# Side-chain swaps in a nanobody against an avidin family protein

The target was a bacterial avidin family protein.

Target sequence: MGWVGRWKNQYGSVLNVTEDADGRIAGTFKTALLESGFYGTEIAVCGTHLGHCISFAFTASTAGGDLLCSYSGLLRGDRLNTVWHVISDGQLDPEARITERAWPHAVTTNADTFLREP

Starting nanobody sequence: EVQLVESGGGVVQPGGSLRLSCAASGFTIGDYFMYWYRQAAGIERELIASIQTSGRTIYVDSVKGRFTISRDNSENTMYLQMNSLRAEDTGLYYCAAASVAKAIIPRPGFDYWGQGTLVTVSS

Computed backbone of the complex, before any changes:
């Protein structure tokens, strides 16, 4: 199945898949959320898929540290249901001065549902 | 220990101006994305303006050209200059702060919120 196209989540943010070849995708993510630091810009994403399963991710490097956001999703009908994780280096809060934290504290998780735009 | 304290709210006639301040303690304001929200009675809190760590500013359409967000890193304070005020600008105005990591995820979050300052626009 082809993944090329525009996929809009529950907030109106858009995953725009521009390339789909050999089980790999490339494209951009553009948030509709005005509170986002990347509002008004497109963030490069890449990913992989097999059948109705897909994964895609983006990274950011900031003065406070590095992060990666990854999605895993399953297409059923016209709905792409995803879970996403943000993995944060420990420097995302310079005030915290955190030494050696358990792995689970570096993870933020939530879910997005995307629909393909016509 | 971390605090955001808004001030400068008050009663003003339509067409008037106010300047709100958001004084931060316990963190460095220049390292955070900073936001102004407002809440009118009976509705959800809405974003009105933000200033990013880079200095980039974002405004919602209803306040563009009337409101100006700014910050003074030496005073660790953010400001909102509100001009040409209208009755629909009445509400409780909050400031908020988000680390970069929270501001760039698919559903942005916030580290700190202020308690709000009331703005009333009435004749």

All structures were computer models, and the effects on binding were predicted from them rather than measured.

## The CDR3 loop at the target's aromatic residues

As a result of swapping the binder's Pro106 to Met (numbering runs sequentially along each chain), predicted affinity fell. Pro106, in the third binding loop, CDR3, had rested against the target's Cys69, Tyr71 and Trp84. The variant could not be placed reliably on the target, so its contacts were unknown. Proline restricts the backbone as well as offering a compact nonpolar surface, and flexible methionine may have failed to hold the loop's shape. The starting design remained the parent sequence, the one on which further swaps were made.

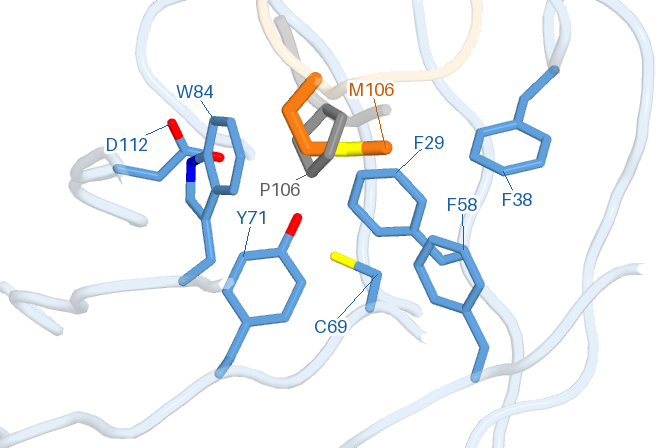
Pro106 to Met, with the old side chain in gray, the new one in orange and target residues, including Cys69, Tyr71 and Trp84, in blue. In every panel, a dashed line is a polar contact in that particular model; only those that persist from model to model count as bonds in the text.

With Arg107 to His in place, the binder was predicted to underperform the parent sequence. This CDR3 arginine had hydrogen-bonded to the target's Tyr11 and lain against both that ring and Trp84. No dependable model of the new complex emerged, but histidine is shorter and plausibly could not reach the same partners. Arg107 stayed.

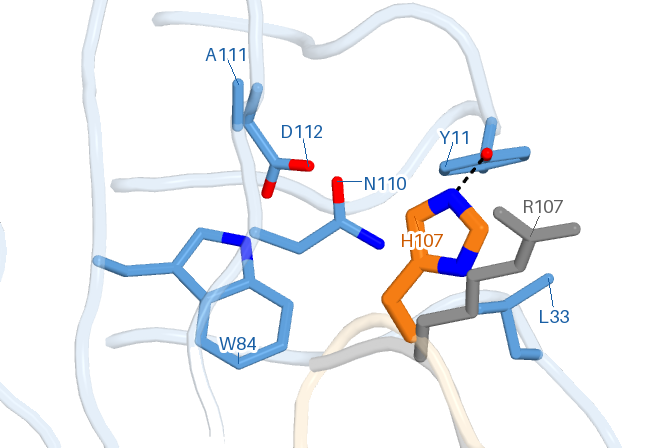
Arg107 to His, near the target's Tyr11, Trp84 and Asn110.

## CDR1 and CDR2 along the target loop

The binder was changed by two swaps, Tyr35 to His in CDR1 and Ile58 to Trp in CDR2. What followed was weaker predicted binding. Tyr35 had leaned on the target's Glu35 and hydrogen-bonded to its backbone, while Ile58 had touched the target's Leu34 and Tyr39. Histidine may have been too short or tryptophan too bulky, but the variant's position was uncertain and the two effects could not be separated. Neither swap was kept.

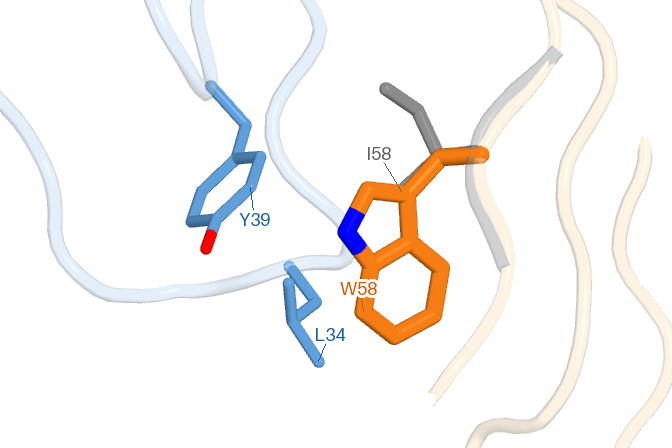
Ile58 to Trp beside the target's Leu34 and Tyr39, with the variant laid onto the earlier design's pose.

The CDR1 pair Tyr32 to Phe and Tyr35 to Arg was worth a look, because it impaired modelled binding. Tyr32 had made no consistent contact with the target, so suspicion fell on the loss of Tyr35, though this design did not isolate it. Arginine might seem a natural partner for the target's Glu35, yet the tyrosine's hydrogen bond had gone to that residue's backbone, and an opposite charge would not necessarily replace it. The modelling found no convincing arrangement, and both swaps were dropped.

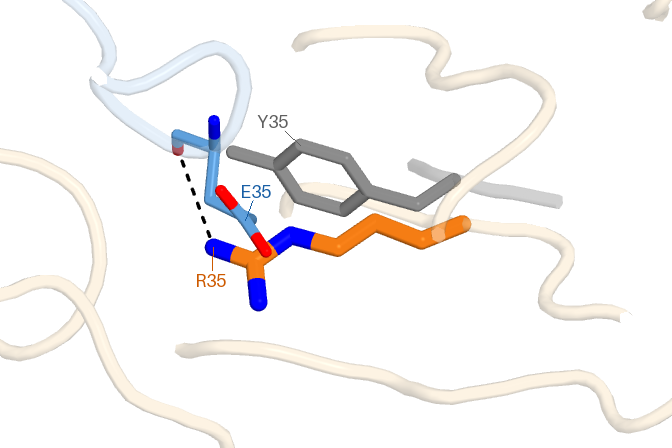
Tyr35 to Arg, next to the target's Glu35.

## CDR3 between the target's loops and strands

As a result of Ile105 to Ser, the binder gained a great deal of predicted affinity. Isoleucine had made a nonpolar contact with Val86 on a target strand. With serine, that contact gave way to a hydrogen bond from the binder's backbone at position 105 to the target's Ser36. Since the bond used the main chain, the likely benefit was that a small, unbranched residue let CDR3 settle better against the target loop. This design became the parent sequence.

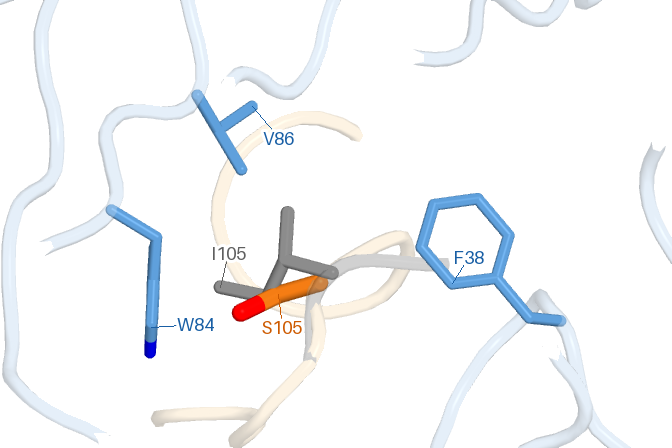
Ile105 to Ser, with the target's Phe38, Trp84 and Val86.

With Pro108 to Asp in place, the binder was expected to fall far short of the parent sequence. Pro108 had sat against the target's Glu35 and Ser36, and the variant had no trustworthy placement. Aspartate would both loosen the backbone and bring a negative charge near Glu35, and either could have hurt. Proline was retained.

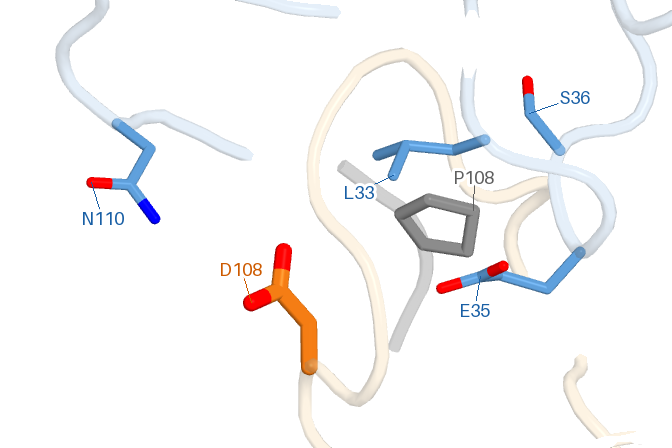
Pro108 to Asp near the target's Leu33, Glu35 and Ser36, with the variant laid onto the earlier design's pose.

CDR3 was next changed by Ile104 to Leu and Pro108 to Arg. The computed result was a large loss of binding. Leucine preserved contacts with the target's Gly37, Phe38 and Leu67 but missed Thr62. Arginine touched the target's Leu33 and formed a salt bridge with Glu35. Elsewhere, the binder's Tyr37 and Arg107 gained hydrogen bonds to the target's Glu35 and Asn110, respectively, while Ser105 met the target's Trp84 and lost its backbone bond to Ser36.

The attractive new contacts evidently did not compensate, perhaps because the loop had shifted without its proline. Neither swap could be blamed alone, and both were discarded.

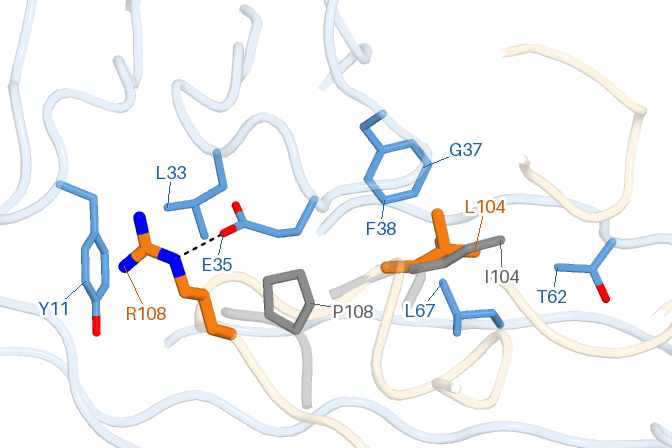
Ile104 to Leu and Pro108 to Arg, among target residues including Leu33, Glu35, Phe38 and Thr62.

Val100 to Asn with Ala101 to Tyr deserved attention, because the pair improved predicted binding. Val100 had pressed on the target's Thr62, whereas asparagine only brushed Thr62, Ala63 and Gly64. Ala101 had scarcely reached the target's Val86 and Ser88, whereas tyrosine lay against Leu92 and Thr108. The binder's Pro106 also picked up contact with the target's Phe38. The ring may have covered surface that alanine left open, but the credit belonged to the pair, and both swaps entered the parent sequence.

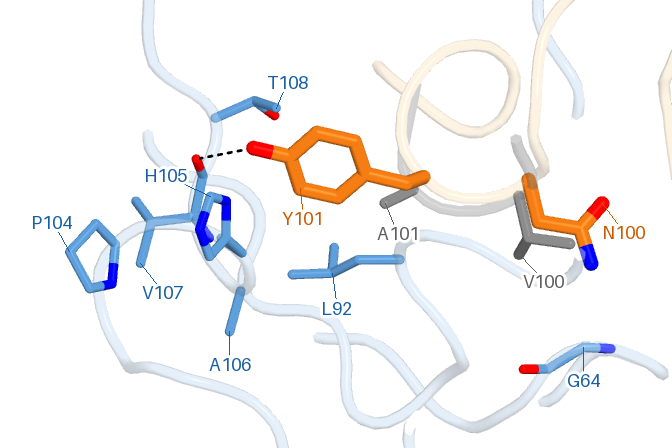
Val100 to Asn and Ala101 to Tyr, with target residues including Gly64, Leu92 and Thr108.

As a result of Ile104 to Tyr, predicted affinity rose. Tyrosine touched the same target residues as isoleucine: Gly37, Phe38, Thr62 and Leu67. Nearby, the binder's Asn100 gained a hydrogen bond to the target's Thr62 and contact with Gly64, while Pro106 lost touch with the target's Phe38. A broad aromatic ring may have filled this largely nonpolar patch better and helped position Asn100. Tyr104 was carried forward.

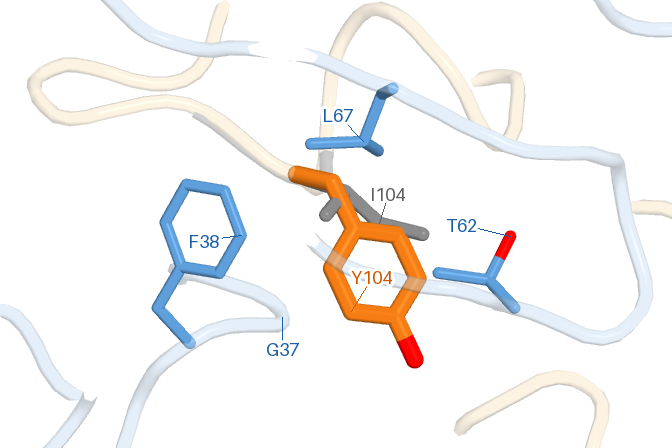
Ile104 to Tyr, with the target's Gly37, Phe38, Thr62 and Leu67.

## Around the target's Leu34 and Glu35

With Ile58 to Glu in place, the binder appeared in the predictions to match the parent sequence. Glutamate kept the contact with the target's Tyr39 and gave up Leu34, while the binder's Phe110 came against the target's Glu35. Tolerance of a charge suggested that this CDR2 position was partly exposed to water. With no clear gain, Ile58 stayed.

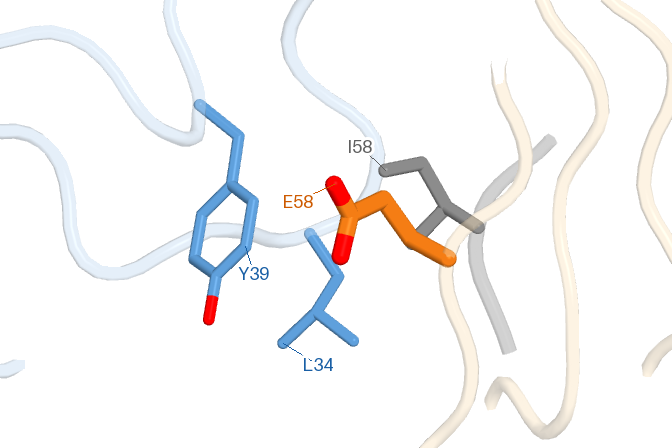
Ile58 to Glu, beside the target's Leu34 and Tyr39.

The binder was then changed by Ser50 to Val in CDR2. No net effect on modelled binding followed. Serine had no lasting contact with the target, and valine merely grazed the target's Leu34, probably burying too little nonpolar surface to matter. The parent sequence was unchanged.

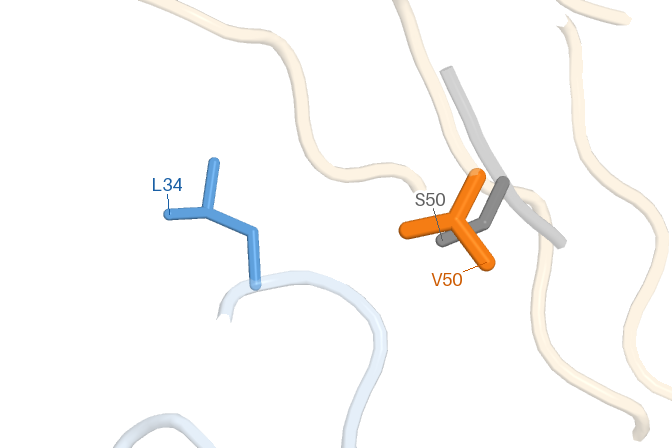
Ser50 to Val, near the target's Leu34.

Tyr35 to Ala was worth examining, because it sharply weakened predicted binding. Alanine lost both the packing against the target's Glu35 and the hydrogen bond to its backbone. The binder's Phe33 and Phe110 now touched Glu35, but neither has a hydroxyl to replace that bond. This single swap showed that Tyr35 mattered in its own right, probably through ring and hydroxyl together, in keeping with the two earlier designs that had removed it. Tyrosine was kept.

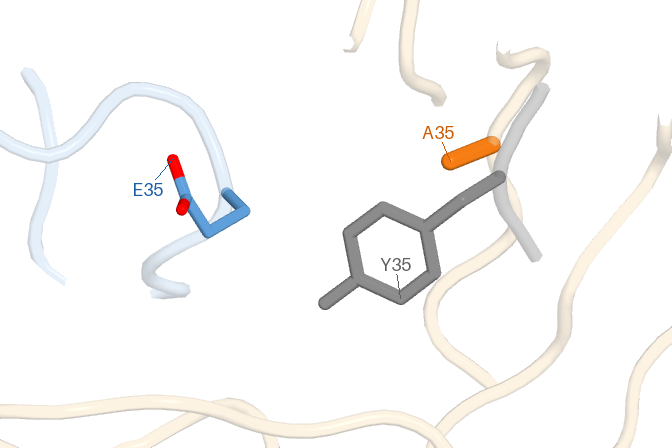
Tyr35 to Ala, next to the target's Glu35.

## The CDR3 contact surface and the CDR1 rim

As a result of Tyr101 to Leu, predicted affinity was neither clearly gained nor lost. In the model of the current parent sequence, the binder's Tyr101 lay against the target's Arg101 and Thr108. Leucine kept Thr108 and otherwise met the target's Val86, Ser88, Ala106 and Val107. The site seemed to accept either bulky side chain, and touching more residues brought no advantage. Tyr101 remained.

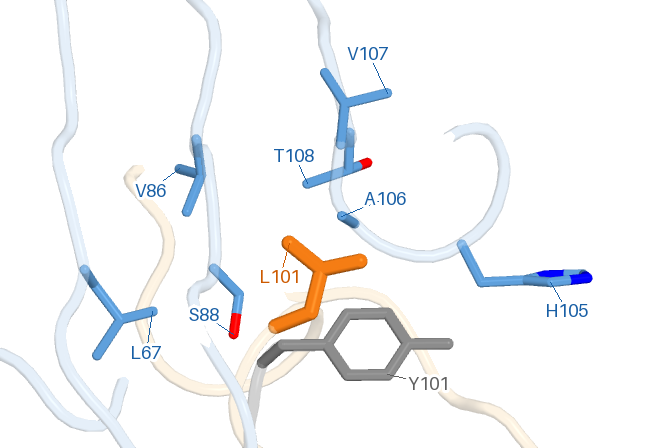
Tyr101 to Leu, with target residues including Val86, Ser88 and Thr108.

With Tyr104 to Ile and Pro106 to Leu in place, the binder was predicted to underperform the parent sequence by a wide margin. Isoleucine lost the target's Gly37. Leucine kept proline's partners and added the target's Phe29, Phe38 and Val86. However, the binder's Asn100 lost its hydrogen bond to the target's Thr62, and Ile58 and Arg107 no longer packed against the target's Leu34 and Tyr11, respectively.

Undoing the favorable Tyr104 swap probably explained part of the loss. Leucine may also have displaced the loop, which would fit the earlier result with methionine. Neither swap was adopted.

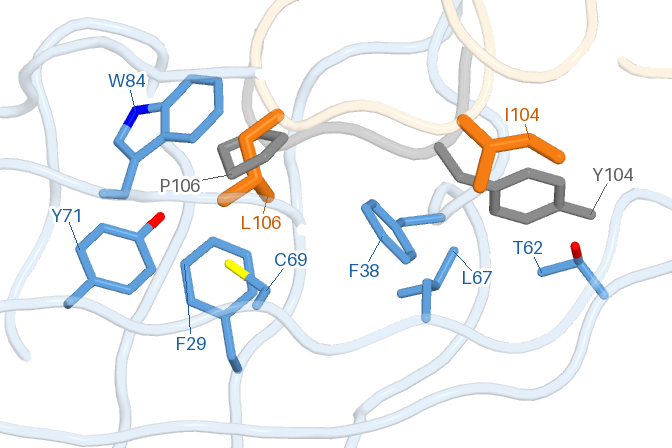
Tyr104 to Ile and Pro106 to Leu, among target residues including Phe29, Phe38, Thr62 and Trp84.

The binder was changed by Ser105 to Ile, restoring the starting residue. What followed was a drop in computed binding. Contact with the target's Val86 returned, and the backbone bond to Ser36 disappeared. The binder's Asn100, Tyr101 and Tyr104 also lost their respective links to the target's Thr62, Thr108 and Leu67. New contacts elsewhere, such as the binder's Val60 against the target's Leu34, did not make up for this. Bulk at position 105 again seemed to disturb how CDR3 sat, and serine stayed.

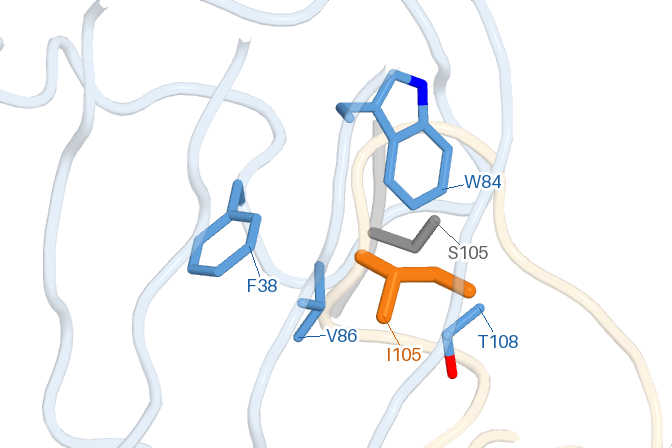
Ser105 to Ile, with the target's Phe38, Trp84, Val86 and Thr108.

Asp31 to Thr merited a look, because it left predicted binding about where it was. This CDR1 aspartate had only skimmed the target's Pro94, and threonine was similarly marginal beside the target's Asp93. Removing a negative charge near an acidic residue might have helped, but the position was apparently too peripheral. The swap was not kept.

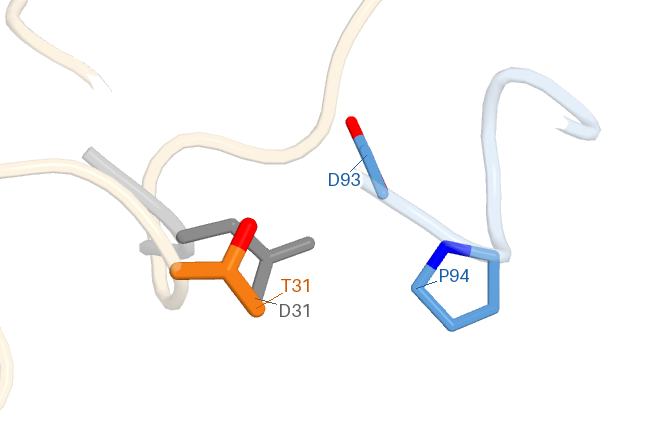
Asp31 to Thr, near the target's Asp93 and Pro94.

## The whole interface

The best design carried Val100 to Asn, Ala101 to Tyr, Ile104 to Tyr and Ile105 to Ser, all in CDR3, and was predicted to bind far better than the starting nanobody.

Its sequence: EVQLVESGGGVVQPGGSLRLSCAASGFTIGDYFMYWYRQAAGIERELIASIQTSGRTIYVDSVKGRFTISRDNSENTMYLQMNSLRAEDTGLYYCAAASNYKAYSPRPGFDYWGQGTLVTVSS

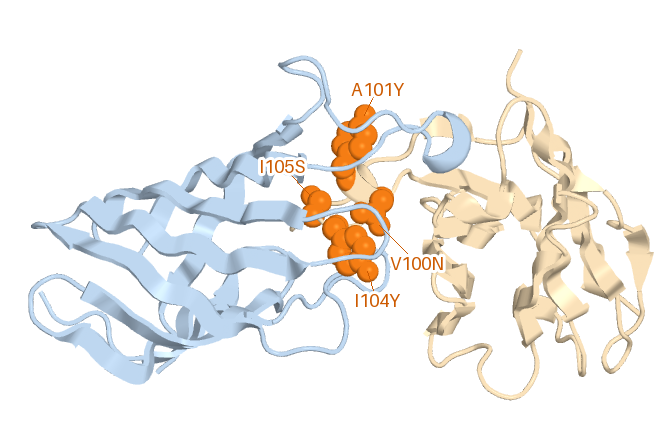
The whole final complex, with the target in pale blue, the binder in pale orange and the side chains that differ from the start as orange spheres.

The predictions favored a binder that gripped the target loop from Leu34 to Tyr39 with hydrogen bonds involving main-chain atoms. The binder's Tyr35, Arg56 and Ala103 bonded to the backbone of the target's Glu35, Tyr39 and Gly37, respectively, and the backbone of Ser105 bonded to the target's Ser36. The binder's Phe33 and Leu47 added packing, though they, like Arg56 and Ala103, were never varied. The clearest preferences were tyrosine at binder position 35 and a small serine rather than isoleucine at 105.

Elsewhere in CDR3, the models favored an aromatic ring at 104 against the target's Phe38 and Leu67, arginine at 107 against its Tyr11 and Trp84, and prolines at 106 and 108. Asn100 and Tyr101 helped as a pair, with leucine serving about equally at 101. The swaps tried singly at binder positions 31, 50 and 58 made little difference.

The predictions argued against replacing Tyr35 or either proline, shortening Arg107, and adding branched bulk at 105. They also disfavored trading the fit of CDR3 for extra nonpolar contacts or a salt bridge to the target's Glu35.